# Mutating an antibody Fv against 5-hydroxyisourate hydrolase

The target is 5-hydroxyisourate hydrolase from Pseudomonadota.

Target sequence: MGKLTTHVLDTARGKPANGVKVSLYRIDEEGLHPLATTITNNDGRTDSPLIEEGLLTSGQYQLVFATASYFRNTNTPLETLPFLDEIVIRFGVSDHNQHYHVPLLVSPYGYSTYRGS

Starting Fv, with each chain numbered sequentially: VH: QVQLVQSGAEVKKPGASVKVSCKASGYGSSSNYIHWVRQAPGQGLEWMGYILIKDGGTKYNEKFRGKATMTSDTSASTAYMELSSLRSDDTAVYYCARLLLGKGSFAYWGQGTTVTVSS VL: DIVMTQSPSTLSASVGDRVTITCKASQDIFDYFAWYQQKPGKAPKLLISDASTLQSGVPSRFSGSGSGTEFTLTISSLQPDDFATYFCQQYFSFPWTFGQGTKLEIK

Predicted complex (target, then binder):
Amino acid sequence: MGKLTTHVLDTARGKPANGVKVSLYRIDEEGLHPLATTITNNDGRTDSPLIEEGLLTSGQYQLVFATASYFRNTNTPLETLPFLDEIVIRFGVSDHNQHYHVPLLVSPYGYSTYRGS
Amino acid sequence: QVQLVQSGAEVKKPGASVKVSCKASGYGSSSNYIHWVRQAPGQGLEWMGYILIKDGGTKYNEKFRGKATMTSDTSASTAYMELSSLRSDDTAVYYCARLLLGKGSFAYWGQGTTVTVSS
Amino acid sequence: DIVMTQSPSTLSASVGDRVTITCKASQDIFDYFAWYQQKPGKAPKLLISDASTLQSGVPSRFSGSGSGTEFTLTISSLQPDDFATYFCQQYFSFPWTFGQGTKLEIK
């Protein structure tokens, strides 16, 4: 029943962030295990869930969003060494039967995330 | 010290099944994903899927869905792969492997299990 | 599925030569790419991750470069121990796929 999804909103332009590389990992005692990598679409979403319904397991996860290259590709000014580049969100899935939506609101100097629906 | 030790070579007739094991030693509670990769004689490598030993969660390369069934035994730190309805083109070396931490590249490999299917 | 195409299929070279093996991906895989060495009867050995990151214990004469769709493995001065088959791999999207291999033979 549970799945894992994300959504990226570019708050500098007030638009969905098309073309952000998103990487998902499972975290265990030995580190990170890659589970999915994709690029956000025109709606700032992934074309399919990062983890499909029925395949989600309880545990700790990490999302990584590659935002600097996204902003450069949309001609948003960045310093040579950008203040933000890879944004890392670590979160827990305690009930694998629930949908977990973990979006990113991002601009060159700030971001936020939350558990959506 | 991660080690992956696989079961021994198997010779089978077409239509039979075979179950290959992969025991992880040095395995802690955190070393949970075992991948399976096959190599037909003189050929390249094919990723078959993975299993999370802790809870039996799997992902299959769709090419092998229905041919391969992955299971695990958490208390034995062992992953299993069963191949059903064997045909001669299932003849290959089957490897279990573990990823380099944080990457999708395979840093740790079992010794391989040769499965030969012949009439 | 992402197709990985290696070239050449076979490469003959002498000790001391500089050799280059190429791998092309059928779509952009960024740097989600690895190189392996395999000797007969042995499991593959990981040489390079992330297109260019040399693994611990791998001689510095090995190097990797590239991103996107084209990747190269270079051995700057070939040694006797380097005669083997080399495979590339993408790990950008499932199913993860490998190239068909390049056999490096002594001339």

Every structure and binding outcome here is a computed prediction, not a measurement.

## CDR-L1 and CDR-H3 against the target's strands

Does the VL F30E variant hold on to the target more tightly than the starting design?

Result: Seemingly not; its predicted grip loosens. VL F30 rests against target K21 and I39, and with glutamate there the Fv has no reliable pose. A negative charge near lysine might look attractive, but the ring's contact with nonpolar carbons probably matters more. The starting design remains the incumbent, the best design so far.

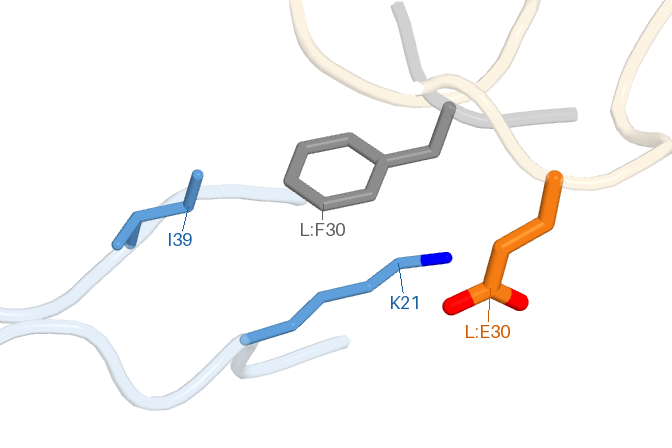
VL F30E beside target K21 and I39, with the old side chain in gray, the new one in orange and target residues in blue. The close-ups each come from a single predicted structure, whose polar contacts are dashed; some don't hold up in repeat predictions, and the text doesn't count them.

How does VH G102W alter the way the binder recognises the target?

Result: Predicted recognition worsens. VH G102 makes a backbone-to-backbone hydrogen bond with target L32, whereas the tryptophan variant cannot be placed with confidence. Glycine lets two backbones approach closely, and a bulky indole may prevent that.

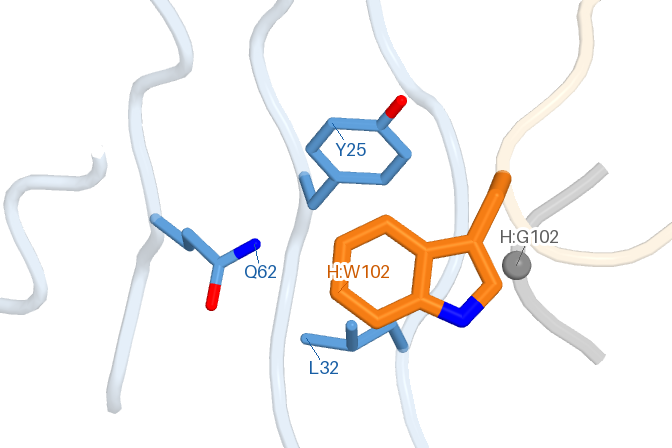
VH G102W with target Y25, L32 and Q62.

Is VH K103L a gain-of-affinity mutation?

Result: No, it reduces predicted affinity. VH K103, in CDR-H3, only grazes target P34, yet leucine leaves the binding mode uncertain. So faint a contact does not explain the loss.

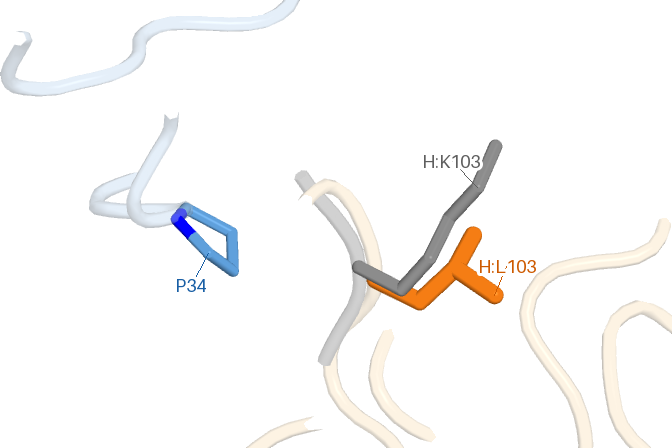
VH K103L with target P34.

## The first CDR of each chain

Does the VH Y33N variant bind the target more tightly than the incumbent?

Result: No; modelled binding is weaker. VH Y33 lies against target R26, H33 and L35, and no dependable pose emerges with asparagine. A small amide probably cannot cover the surface that a broad aromatic ring does.

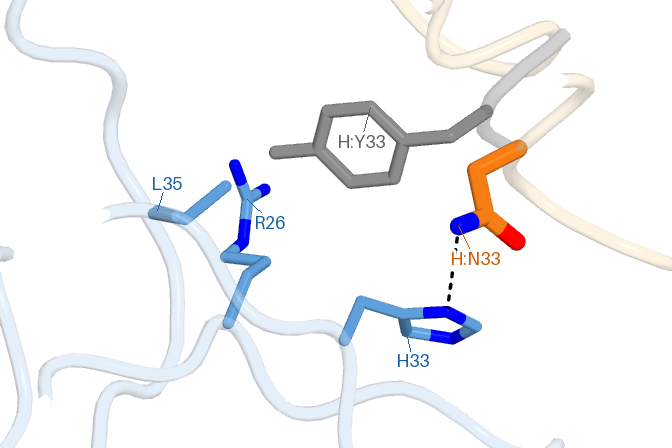
VH Y33N with target R26, H33 and L35.

Does VH S30Y compromise recognition of the target?

Result: Yes, recognition is predicted to suffer. VH S30 has no consistent partner on the target, and the tyrosine variant settles into no clear pose. The larger side chain might disturb CDR-H1, but the contacts offer no explanation.

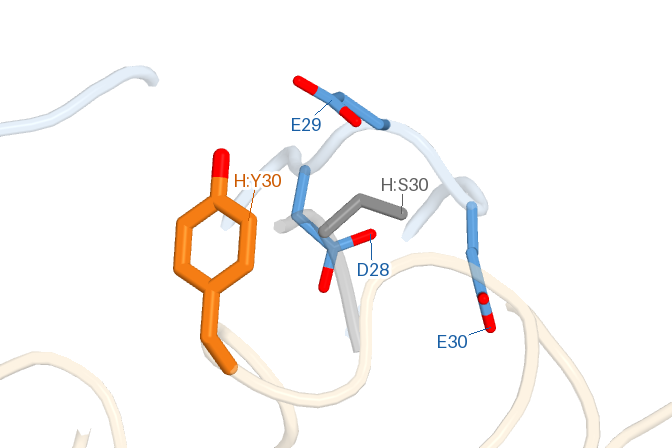
VH S30Y, overlaid on the earlier design's pose, with target D28, E29 and E30.

Does the VL Y32R variant take a firmer hold of the target?

Result: Seemingly not; its computed hold weakens. VL Y32 sits against target K21 and T37, while arginine leaves the Fv's placement in doubt. Trading a ring for a positive charge beside a lysine plausibly costs packing and adds repulsion. The starting design is still the incumbent.

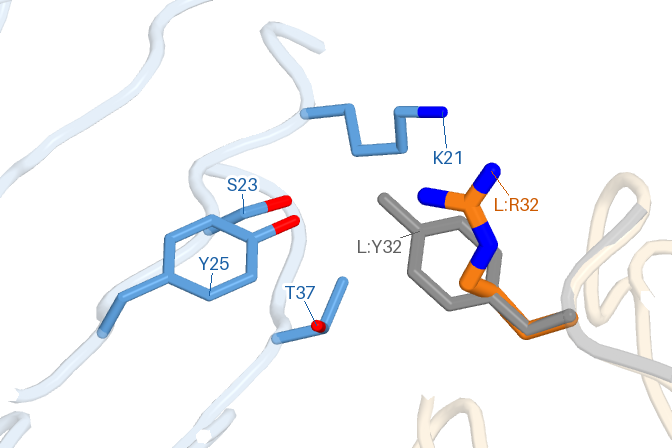
VL Y32R with target K21, S23, Y25 and T37.

## CDR-H2 and CDR-H3 beside the target's loops

What does VH G57V do to recognition of the target?

Result: Predicted recognition improves. VH G57, in CDR-H2, makes no lasting contact, but valine reaches target L55 and T57. Its branched, nonpolar side chain suits leucine and the methyl group of threonine, which likely accounts for the gain. The variant comes out ahead even though VH K54 now lies near target R26, another positive charge. It becomes the incumbent.

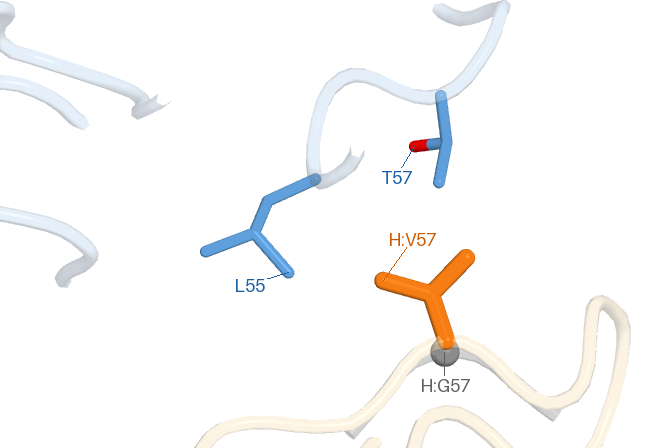
VH G57V with target L55 and T57.

Does VH L101P raise affinity?

Result: Yes, predicted affinity improves greatly. In the incumbent, VH L101 leans on target E30, whereas proline only brushes E30 and L32, so added contact is not the explanation. Proline restricts the backbone and may hold CDR-H3 in a shape that suits the neighbouring hydrogen bond from VH G102. The mutation joins VH G57V in the incumbent.

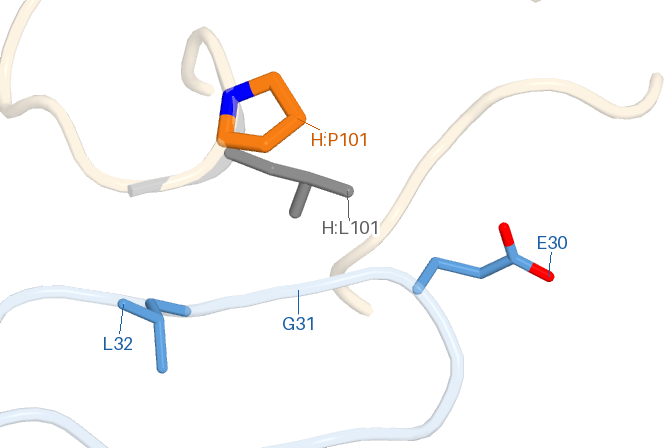
VH L101P with target E30, G31 and L32.

## Around target I39 and L55

Does the VL F30M variant bind more tightly than the incumbent?

Result: No; predicted binding is far weaker. Methionine keeps the contact with target K21 but loses I39, and VL F92 loses I39 too. A new hydrogen bond from VH Y27 to the backbone of target E29 does not compensate. Together with the glutamate variant, this suggests that the site needs the ring's shape as well as its nonpolar character.

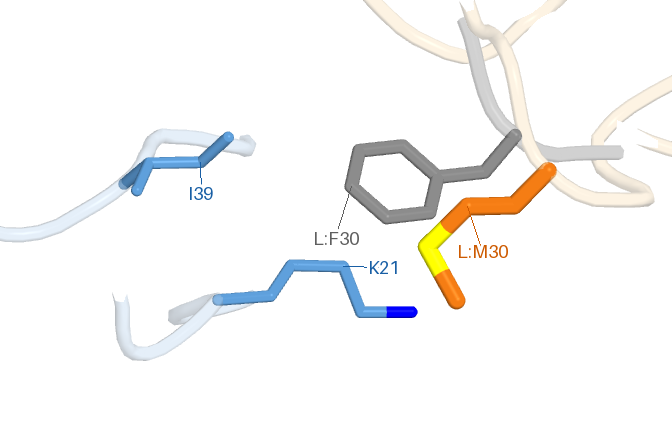
VL F30M with target K21 and I39.

Does VH T58A impair recognition of the target?

Result: No, modelled recognition improves. Threonine and alanine at this CDR-H2 position both make only glancing contact with target L55, so the contacts leave the gain unexplained. The incumbent now carries VH G57V, T58A and L101P.

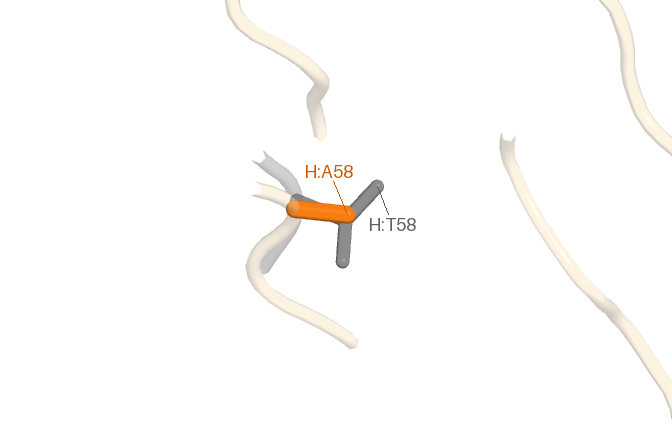
VH T58A, with no target residue close enough to be drawn.

Does the VH V57N variant grip the target more tightly?

Result: Seemingly not; its predicted grip slackens. Asparagine still meets target T57 but gives up valine's contact with L55. Elsewhere, VH Y33 loses target L35 and VH D55 loses target T57, although VL Y32 picks up target T37. Valine thus outperforms both glycine and a polar residue of similar size, which points to nonpolar contact with L55 as its advantage. Valine stays.

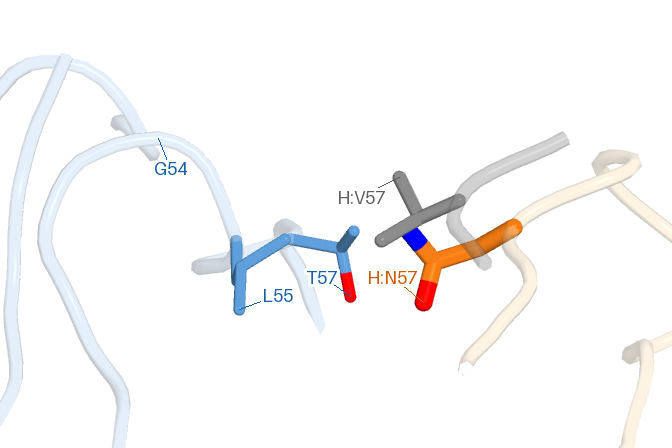
VH V57N with target G54, L55 and T57.

## Around target R26 and H33

How does VH Y33Q change the way the binder recognises the target?

Result: Predicted recognition worsens sharply. Glutamine retains target H33 and hydrogen-bonds to the backbone of P34, but drops the tyrosine's contacts with R26 and L35.

The pose also shifts. VH S30 and N32 gain hydrogen bonds to target E30 and D28, respectively, and VH Y50 meets target L35. Meanwhile, VH Y27 leaves target E29 and E30, and VH H35 loses its hydrogen bond to target H33. The new contacts appear to be a poor substitute for the arrangement around the ring.

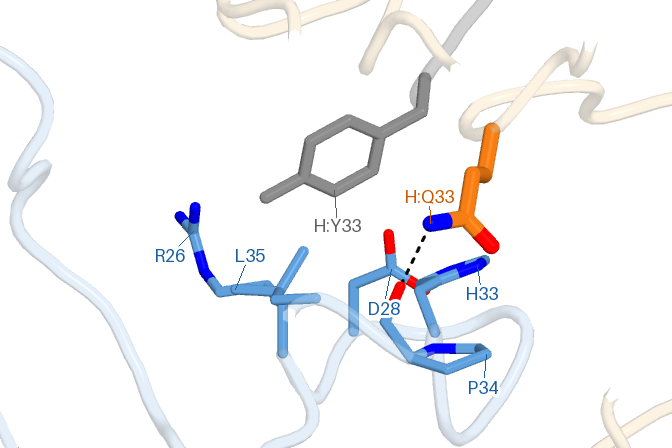
VH Y33Q with target R26, D28, H33, P34 and L35.

Is VH Y33F a gain-of-affinity mutation?

Result: No, predicted affinity is about the same. Phenylalanine covers target R26, H33 and L35 just as tyrosine does. Nearby, VH S31 gains a hydrogen bond to target D28, and VH Y27 loses touch with target E29. Set beside asparagine and glutamine, this variant implies that the ring matters and the hydroxyl is dispensable. The incumbent keeps tyrosine.

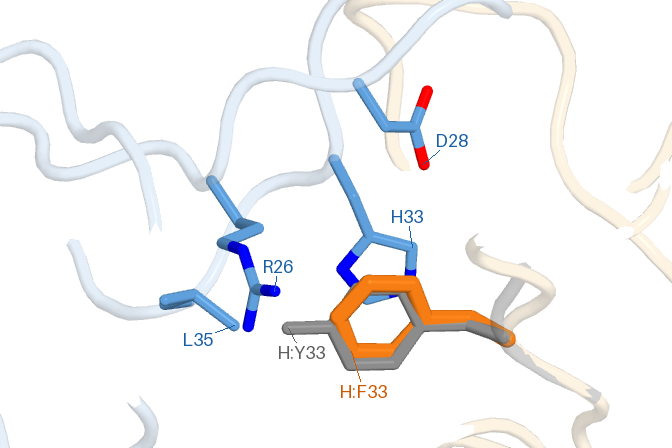
VH Y33F with target R26, D28, H33 and L35.

Does the VH D55E variant bind the target more tightly than the incumbent?

Result: No, computed binding is essentially unchanged. Either acidic side chain at this CDR-H2 position rests on target T57. With glutamate, VL Y32 gains contact with target T37 and VH K54 is no longer close to target R26, but these changes bring no clear net benefit. Aspartate stays.

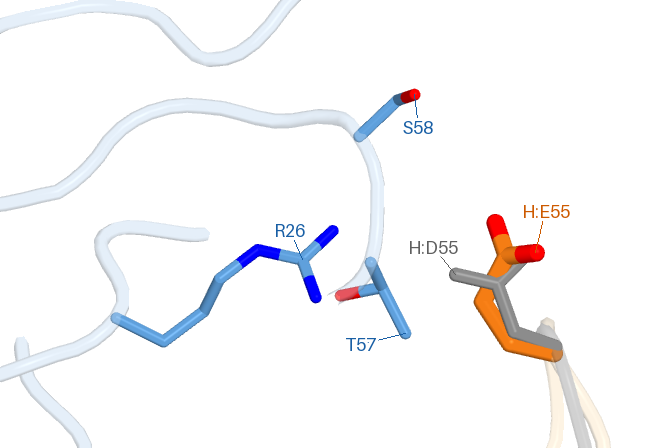
VH D55E with target R26, T57 and S58.

Does VH Y50K compromise recognition of the target?

Result: Yes, predicted recognition is severely compromised. VH Y50, in CDR-H2, presses against target H33, and the lysine variant yields no trustworthy pose. A flexible, charged chain probably cannot replace the flat surface that tyrosine offers the histidine.

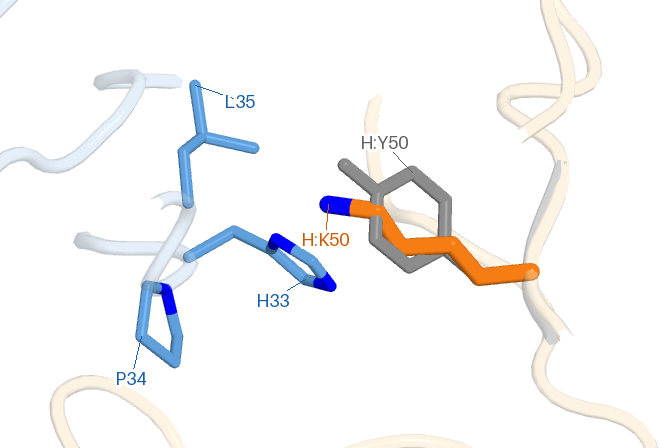
VH Y50K, overlaid on the earlier design's pose, with target H33, P34 and L35.

## The whole interface

The best design overall carries VH G57V, T58A and L101P. It is predicted to bind far better than the starting Fv, and its interface is modelled with confidence.

Final Fv: VH: QVQLVQSGAEVKKPGASVKVSCKASGYGSSSNYIHWVRQAPGQGLEWMGYILIKDGVAKYNEKFRGKATMTSDTSASTAYMELSSLRSDDTAVYYCARLLPGKGSFAYWGQGTTVTVSS VL: DIVMTQSPSTLSASVGDRVTITCKASQDIFDYFAWYQQKPGKAPKLLISDASTLQSGVPSRFSGSGSGTEFTLTISSLQPDDFATYFCQQYFSFPWTFGQGTKLEIK

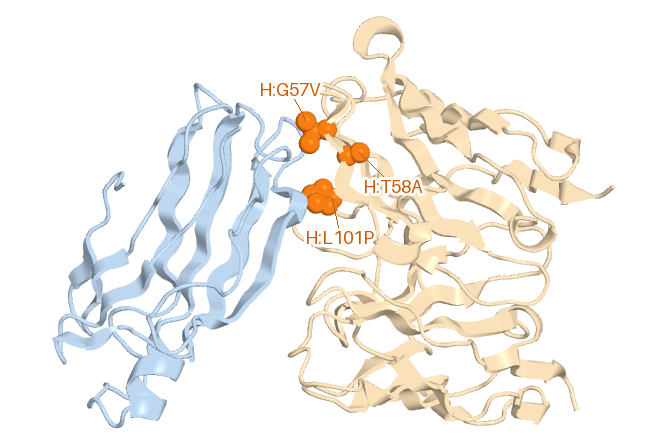
The final complex, with the target in pale blue, the binder in pale orange and side chains that differ from the start as orange spheres.

The predictions favor aromatic side chains against the target's strands. That means tyrosine or phenylalanine at VH 33 over target R26, H33 and L35, tyrosine at VH 50 against target H33, and phenylalanine at VL 30 across target K21 and I39. They also favor keeping VL Y32, which hydrogen-bonds to target K21 in the final model.

In CDR-H2, they favor a compact, nonpolar valine at VH 57 against target L55 and T57, alanine over threonine at VH 58, and either acid at VH 55. In CDR-H3, they favor proline at VH 101, glycine at VH 102 with its backbone bond to target L32, and lysine over leucine at VH 103.

Other modelled contacts are untested by mutation. They include the salt bridge from VH R98 to target E30, the hydrogen bond from VH H35 to target H33, and packing by VH L99 and VL F92, F94 and W96 along the target stretch from H33 to I39.

The changes to avoid, by these predictions, are charged or amide side chains in place of the tested rings, methionine at VL 30, asparagine at VH 57, and bulky aromatics at VH 30 or VH 102.